An antibody Fv against 4a-hydroxytetrahydrobiopterin dehydratase

A helical glutamine, met by all three heavy-chain CDRs of the starting antibody, marks this site on 4a-hydroxytetrahydrobiopterin dehydratase from Betaproteobacteria bacterium. The structures and effects on binding described here are a prediction model's presumably reasonable guesses, and none has been measured.

Target: MQTIDPEAFMIQLNQALDDALIGPNGWRLVDEKACIERRYSFGNFRSCFAFMTQMALYSEHHDHHPCWQQDGSHLVIELHSHDVAGLSKRDLNWAIEAERLYGKSNPSGDDQSKNAL

Starting Fv: VH: EVQLVESGGGLVQPGGSLRLSCVASGLDYLGNALSWVRQAPGKGLEWVSAIVGSRSYTYYSDSVKGRFTISRDSSMNTLYLQMDSLRVEDTAVYFCARETLAYNEEDGTYTLVMEYWGQGTLVTVSS VL: QSVVTQPPSVSAAPGQKVTISCSGGSFDDDGNEVSWYQQLPGTAPKLLIYDDSKRPSGIPDRFSGSKSGTSATLDITGLQTGDEADYYCGTFDYSRASWVFGGGTKLTVL

Computed backbone of the complex, before any changes:
């Protein structure tokens, strides 16, 4: 499994995701540790937990799990790949899928995801 | 459907400059990469440069870095390749291509694909 | 990324099967999916296979791809004279954010 240079990773993520989803209000690099962070807000706890349930099933299917913290209707996610001590294509796929599901569960335009395909 | 049409090729002397254009239609998402890929006479395909994302990040192969500049217009419909300090080795047909992300429903994963290609424009660098 | 290598040429008679190989050190299991392109004489490349084995709409099933370890293959069955072309494999190198193509294989149908 190859690591992806963090700068190149964010550019490749931006190929899949709109500009609004890259940077302080979307996916961002954390302290050059080759770890990315995303913060989501939901209308209520139920929506947050439903999103987490879907992403937990995705995580199990791909054997790739986030570190995340949930508080009420808010979710903070950290991603990286322990196997390669950095970012990998598994992190890329996870982040893109998260935005697909978040966009479907939160159609009001907050944190619009999505993109090609 | 996506269509890509290149223009601007021609004959130029070594050390000269040339600007290629690629007019794209049917682009549904501007974040996908647009690339130049070249093919020297009788040779294979060589990736040259790409412009990626809606913020227009640019990448270059080592063979052209510092000499070529990729860009696109404000409408995002026209891709450019400014070629400076041209060498005989730059003689090639230059293709415009667009990458897409293909979704694998079986795995829930994404793959980059060089899906759409233009017909190419010939650049000849000769004294 | 390492070099992507293809044989320079292959040939077979109409109706036969041909296999075109492609090798690259990065092809094993790390998400470096292989795509295949057909270039008919005097034309632009056309996507034949992506994600190692998938066919885009409009590509007949006599074209098939596979990948195992560091080797990828394109199989063409029921060869037709219209299949005479150059065939390229390609992959995206995520570490360098660039595409790498094989040298191409010329298919002659005799």
């Amino acid at each position: 499994m190859q690591t992806i240079d963090p700068e190149a990773f964010m550019i490749q993520l931006n190929q899949a995701l709109d500009d609004a989803l890259i940077g302080p209000n979307g996916w961002r690099l954390v302290d050059e540790k080759a770890c990315i962070e995303r913060r989501y807000s939901f209308g209520n706890f139920r929506s947050c937990f439903a999103f987490m349930t879907q992403m937990a099933l995705y995580s199990e299917h791909h054997d790739h799990h986030p570190c995340w913290q949930q508080d009420g209707s808010h979710l903070v996610i950290e991603l990286h790949s322990h196997d390669v001590a950095g970012l990998s294509k598994r992190d890329l796929n996870w982040a893109i899928e998260a935005e697909r599901l978040y966009g479907k569960s939160n159609p009001s335009g907050d944190d619009q995801s999505k993109n090609a395909l | 459907e996506v269509q890509l049409v290149e223009s601007g090729g021609g004959l130029v002397q070594p050390g000269g400059s040339l600007r290629l254009s690629c007019v794209a239609s049917g682009l549904d998402y501007l974040g996908n990469a647009l690339s130049w890929v070249r093919q020297a006479p009788g040779k294979g395909l060589e990736w040259v440069s790409a412009i990626v994302g809606s913020r227009s990040y640019t990448y270059y192969s080592d063979s052209v870095k510092g000499r070529f500049t990729i860009s696109r217009d404000s409408s995002m419909n026209t891709l450019y390749l400014q070629m400076d300090s041209l060498r005989v080795e730059d003689t090639a047909v230059y293709f415009c291509a667009r990458e897409t992300l293909a979704y694998n429903e079986e795995d829930g994963t994404y793959t980059l694909v060089m899906e759409y290609w233009g017909q190419g424009t010939l650049v000849t660098v000769s004294s | 990324q390492s070099v992507v290598t293809q044989p320079p040429s292959v040939s077979a008679a109409p109706g036969q099967k041909v296999t075109i190989s492609c090798s690259g050190g990065s092809f094993d299991d790390d998400g470096n999916e292989v795509s295949w392109y057909q270039q008919l004489p005097g034309t632009a490349p056309k996507l034949l296979i992506y994600d190692d084995s998938k066919r885009p709409s409009g590509i007949p099933d006599r074209f098939s791809g596979s990948k195992s370890g560091t080797s990828a293959t394109l199989d063409i069955t029921g060869l037709q004279t219209g299949d005479e072309a150059d065939y390229y494999c390609g992959t995206f190198d995520y570490s360098r954010a660039s595409w790498v193509f094989g040298g191409g294989t010329k298919l002659t149908v005799l």

Numbering runs sequentially along each chain, rather than by an antibody scheme. H: and L: mark the heavy and light chains, and unprefixed residues, such as that glutamine, Gln15, belong to the target. Each mutant is compared with the parent sequence, meaning the best design so far.

We begin with L:p.Ser26Tyr in CDR-L1, where the serine grazes Gln2. The substitution is predicted to be neutral. Tyrosine also only skims Gln2, so its bulk seems to go unused. Elsewhere, L:Asn32 gains a hydrogen bond to Gln2 and H:Arg55 loses its packing on Asp19. Serine stays.

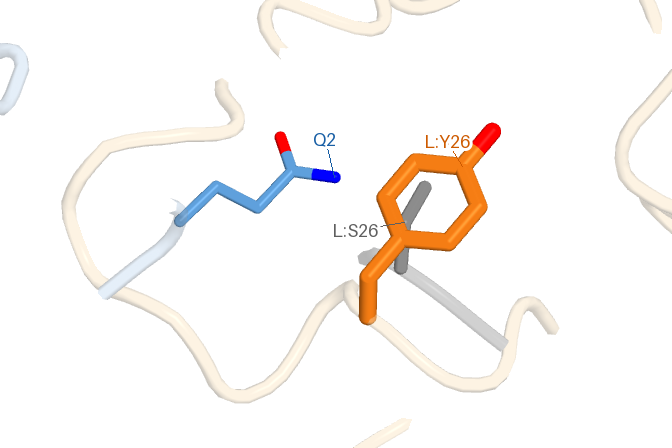
L:p.Ser26Tyr beside Gln2, with the old side chain gray, the new one orange and target residues blue. Here and below, any dashes link polar atoms that lie close in one sampled model; the text counts only contacts that most of the models share.

In CDR-L3, L:p.Phe92Val replaces a ring that rests against Gln12. The predicted effect is deleterious, and the mutant is dropped. The model cannot place it reliably on the target; perhaps short, beta-branched valine fills this space poorly.

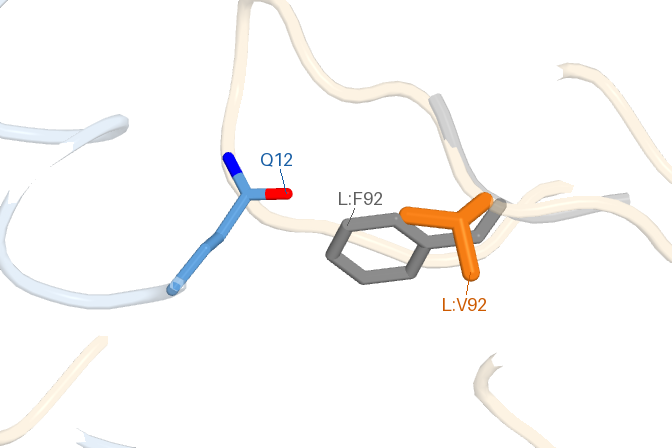
L:p.Phe92Val and target Gln12.

H:p.Tyr57Ser changes a CDR-H2 tyrosine lying against Ile11. This is predicted to be strongly deleterious, so tyrosine remains. No dependable binding arrangement emerges, plausibly because serine is too small and polar to cover a hydrophobic side chain.

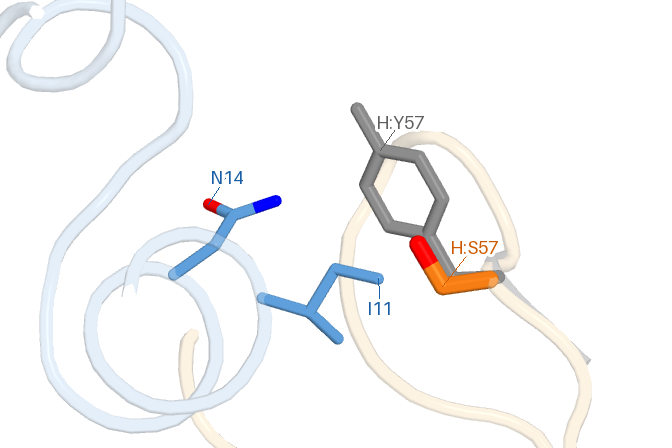
H:p.Tyr57Ser, overlaid on the parent's pose, with Ile11 and Asn14.

Next comes H:p.Val52Ala/p.Ser54Asp/p.Tyr103Gln. In CDR-H2, the valine contacts Ile11 and Gln15 and the serine hydrogen-bonds to Asp19; the CDR-H3 tyrosine brushes Glu97 and Arg100. The combination is predicted to be strongly deleterious and is discarded. Its placement becomes uncertain. Aspartate could repel Asp19 and alanine offers less packing, but the individual effects cannot be separated.

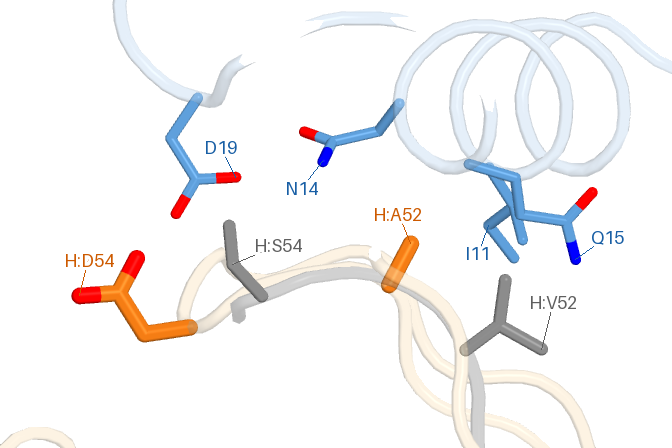
H:p.Val52Ala/p.Ser54Asp with Ile11, Asn14, Gln15 and Asp19.

H:p.Leu112Met alters a CDR-H3 leucine in faint contact with Gln12 and Gln15. The prediction is neutral, leaving the parent sequence unchanged. Flexible methionine does settle against Gln15, but that packing alone apparently adds little.

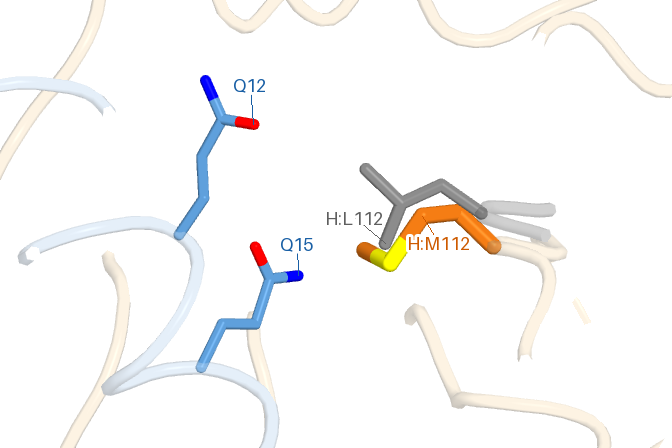
H:p.Leu112Met near Gln12 and Gln15.

H:p.Tyr29Thr/p.Thr109Leu/L:p.Tyr94Thr spans both chains. H:Tyr29 in CDR-H1 leans on Gln15, and H:Thr109 in CDR-H3 on Asn93. L:Tyr94 in CDR-L3 lies against Ile4 and Lys89 and hydrogen-bonds to the lysine. A strongly deleterious effect is predicted, and none is kept. The model finds no convincing complex. Losing the aromatic rings is a plausible cause, though the leucine could also contribute.

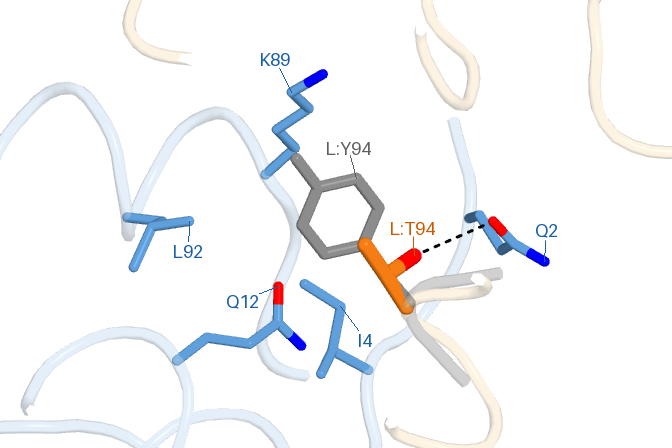
L:p.Tyr94Thr with Gln2, Ile4, Gln12, Lys89 and Leu92.

L:p.Ser95Asn concerns a CDR-L3 serine that scarcely reaches Gln2 and Thr3. It is predicted to be beneficial, and the mutant becomes the parent sequence. Asparagine hydrogen-bonds to the backbone of Thr3 and Asp5, suggesting that its longer reach and amide group suit the target's N-terminal loop. H:Tyr29 also picks up packing on Asp18, and H:Tyr110 a hydrogen bond to Glu97.

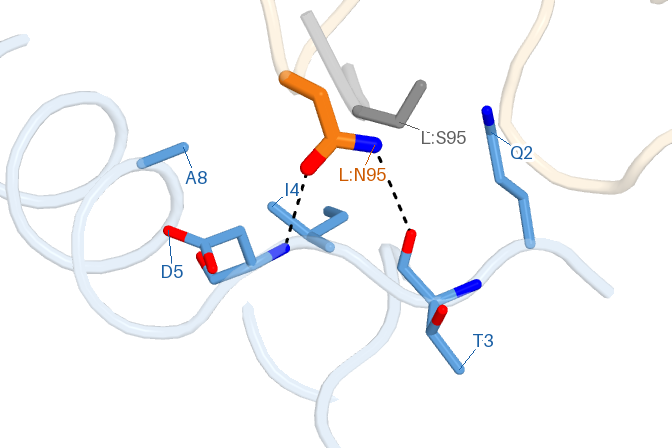
L:p.Ser95Asn with Gln2, Thr3, Ile4, Asp5 and Ala8.

Next door, L:p.Tyr94Asp replaces the ring that now contacts Ile4, Lys89 and Leu92 while hydrogen-bonding to Lys89. The result is predicted to be strongly deleterious, and tyrosine is retained. The Fv has no trustworthy position on the target. Although aspartate might pair with lysine, it probably sacrifices too much packing and brings charge into a largely hydrophobic patch.

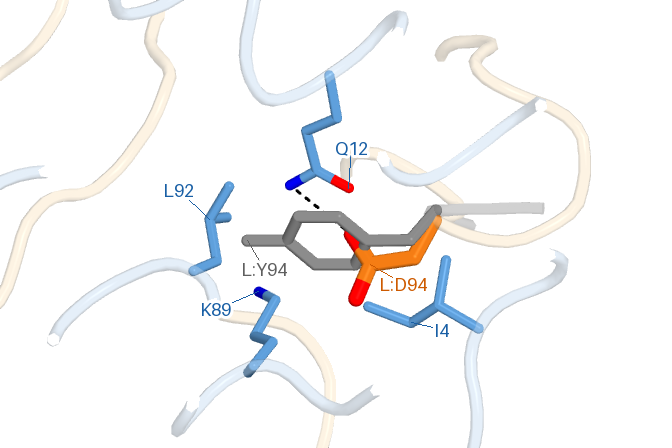
L:p.Tyr94Asp among Ile4, Gln12, Lys89 and Leu92.

H:p.Leu112Tyr returns to the leucine that grazes Gln12 and Gln15. The model predicts a beneficial effect, giving a new parent sequence. Tyrosine lies against Gln15 and hydrogen-bonds to the backbone of Gln12 and Ala16. Since methionine's packing made no difference, the larger ring or its hydroxyl may be what counts. Elsewhere, H:Ser54 gains a backbone hydrogen bond with Asn14, H:Leu101 meets Ile96, and H:Tyr110 hydrogen-bonds to Arg100.

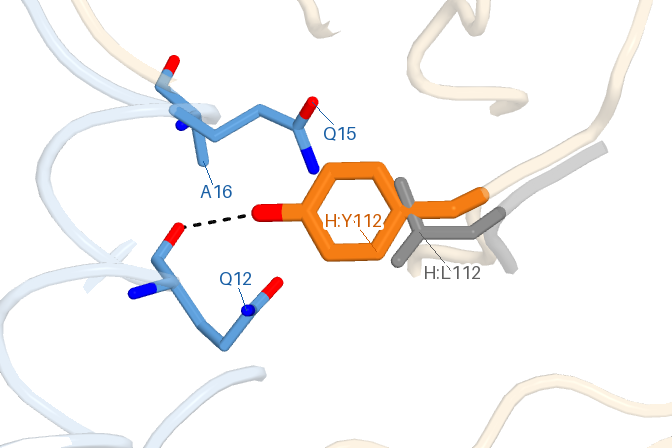
H:p.Leu112Tyr with Gln12, Gln15 and Ala16.

H:p.Tyr29Leu/L:p.Phe92Leu/p.Tyr94Phe changes three aromatic residues. H:Tyr29 now hydrogen-bonds to the backbone of Asn14 and Leu17 and contacts Gln15, Leu17 and Asp18. L:Phe92 rests on Gln12, and L:Tyr94 holds Ile4, Lys89 and Leu92. Together the substitutions are predicted to be deleterious, and they are set aside. H:Leu29 makes no lasting contact, and L:Leu92 only brushes Gln12. L:Phe94 keeps the packing and adds Gln12, but cannot hydrogen-bond to Lys89. H:Ala33 also trades its backbone hydrogen bond with Gln15 for packing. Any of these losses could contribute.

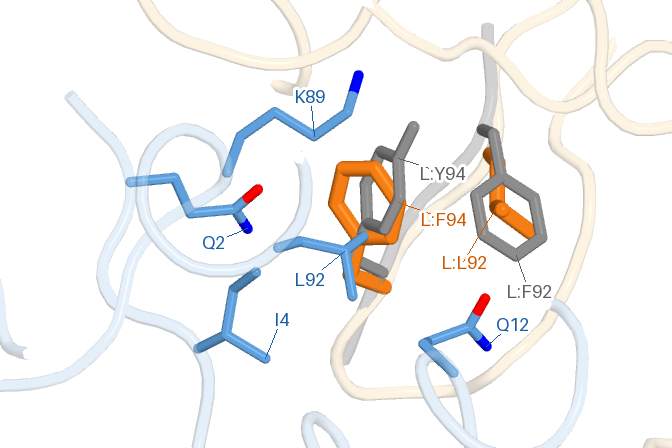
L:p.Phe92Leu/p.Tyr94Phe with Gln2, Ile4, Gln12, Lys89 and Leu92.

In H:p.Ala33Gly/p.Tyr103Arg/L:p.Ala97Phe, the original CDR-H1 alanine has that backbone bond with Gln15, the tyrosine hydrogen-bonds to Arg100, and the CDR-L3 alanine barely reaches Gln12. The set is predicted to be strongly beneficial, and all of it enters the parent sequence. H:Gly33 only skims Gln15. H:Arg103 forms a salt bridge with Glu97 and lies against Arg100 despite their like charges, while L:Phe97 covers Ala8, Ile11 and Gln12.

H:Ser54 and H:Arg55 also gain contacts with Asn14, whereas H:Tyr29 loses its bond to Asn14 and packing on Gln15, and H:Val52 leaves Ile11. The new charge pair and hydrophobic cover may both help, but this mutant cannot divide the credit.

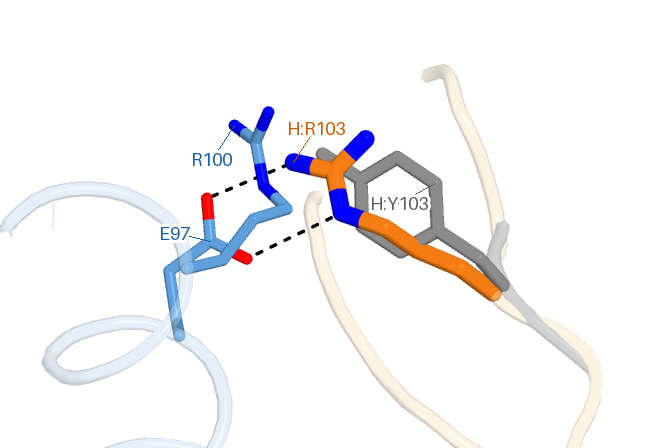
H:p.Tyr103Arg beside Glu97 and Arg100.

H:p.Arg55Lys swaps a CDR-H2 arginine that forms a salt bridge with Asp19 and has packing and backbone hydrogen bonds with Asn14 and Ile22. The exchange is predicted to be neutral, and arginine stays. Lysine merely grazes Asn14, and H:Tyr57 loses its packing there. The contacts do not explain why so much can go at no apparent cost.

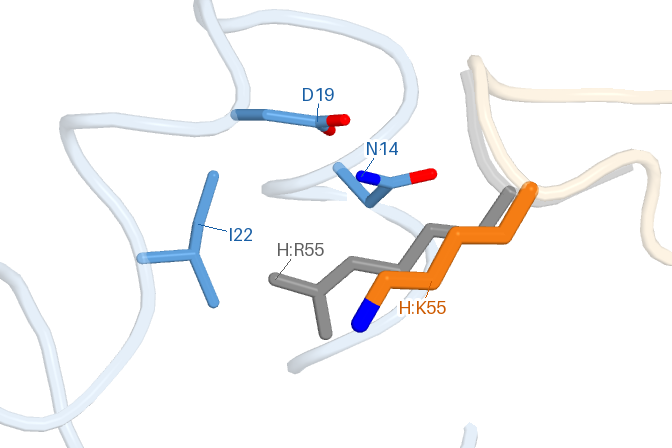
H:p.Arg55Lys with Asn14, Asp19 and Ile22.

L:p.Phe92Leu now appears alone, in a parent sequence where the ring only brushes Gln12. Its predicted effect is neutral, and it is not adopted. Leucine has no consistent target contact. It may fill the space better than valine did, or the position may matter less now that L:Phe97 contacts Gln12.

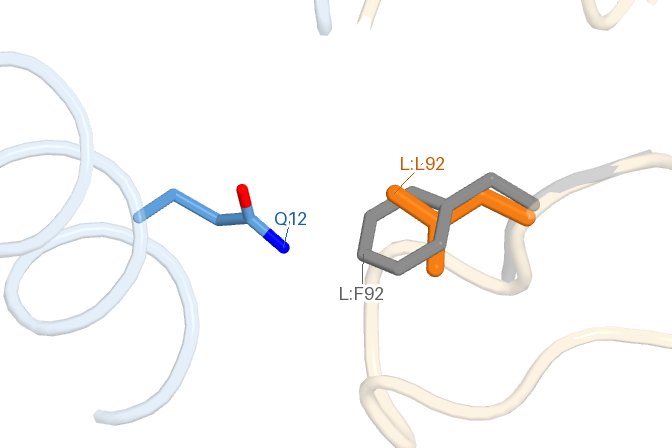
L:p.Phe92Leu and target Gln12.

L:p.Asp30Glu lengthens a CDR-L1 side chain salt-bridged to Arg90. This is predicted to be neutral, so aspartate remains. Glutamate preserves the bridge and adds packing on Met1 and Arg90, suggesting that either length of acid will serve.

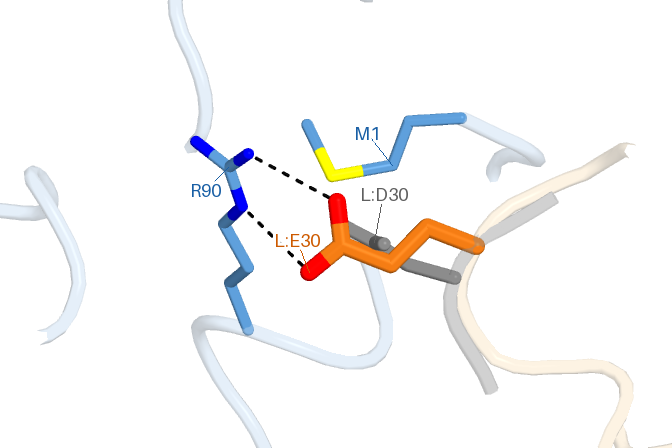
L:p.Asp30Glu with Met1 and Arg90.

H:p.Arg103Ile replaces the arginine that pairs with Glu97 and lies along Arg100. The prediction is strongly deleterious, and the parent sequence stands. Isoleucine makes no sustained contact, and although H:Tyr110 gains a hydrogen bond to Arg100, H:Arg55 and H:Tyr57 lose packing on Asn14. This charged patch seems to need a long side chain capable of polar interactions, as arginine and the earlier tyrosine are.

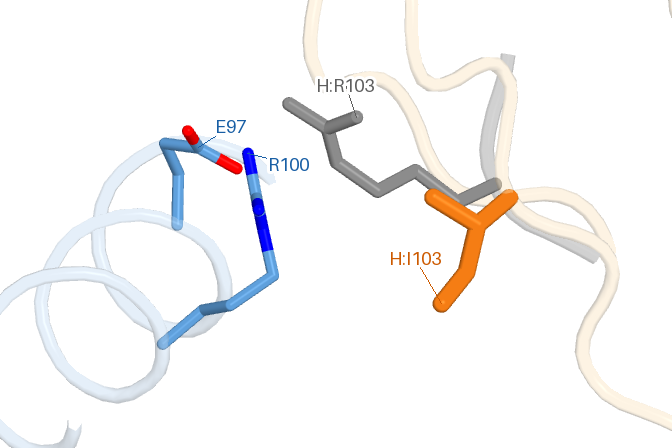
H:p.Arg103Ile beside Glu97 and Arg100.

The best design overall carries H:p.Ala33Gly/p.Tyr103Arg/p.Leu112Tyr/L:p.Ser95Asn/p.Ala97Phe. It is predicted to bind far better than the start, with a confidently modelled interface.

Final Fv: VH: EVQLVESGGGLVQPGGSLRLSCVASGLDYLGNGLSWVRQAPGKGLEWVSAIVGSRSYTYYSDSVKGRFTISRDSSMNTLYLQMDSLRVEDTAVYFCARETLARNEEDGTYTYVMEYWGQGTLVTVSS VL: QSVVTQPPSVSAAPGQKVTISCSGGSFDDDGNEVSWYQQLPGTAPKLLIYDDSKRPSGIPDRFSGSKSGTSATLDITGLQTGDEADYYCGTFDYNRFSWVFGGGTKLTVL

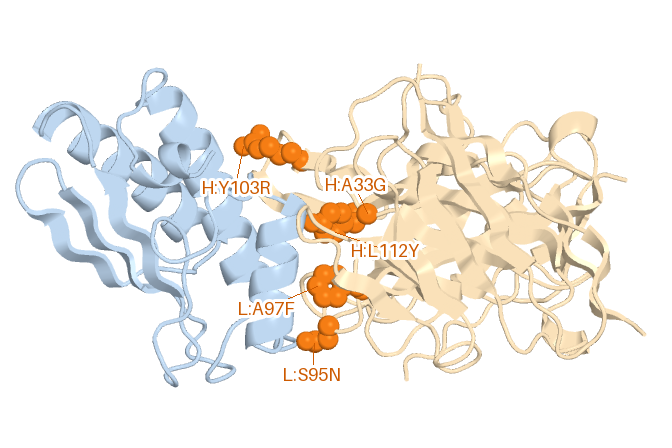
The final complex, with the target pale blue, the binder pale orange and side chains that differ from the start as orange spheres.

The predictions favor aromatic cover at H:Tyr57 over Ile11, at L:Tyr94 over Ile4, Lys89 and Leu92, and at H:Tyr112 against Gln15, although the last tyrosine's hydrogen bonds do not persist in the final model. They also favor an amide at L:Asn95 for the N-terminal backbone and arginine at H:Arg103 facing Glu97. L:Phe97 appears to suit Ala8 and Ile11, but was never tested alone.

The CDR-H3 stretch from H:Asp107 to H:Tyr110 supplies backbone hydrogen bonds with Tyr58, His62, Lys89 and Asn93, while the acids L:Asp30 and L:Glu33 meet Arg90 and Lys89. Some latitude is predicted at L:Ser26, L:Asp30 and H:Arg55. The predictions argue against small polar or acidic replacements for H:Tyr57 and L:Tyr94 respectively, valine at L:Phe92, isoleucine at H:Arg103 and, more tentatively, an acid facing Asp19.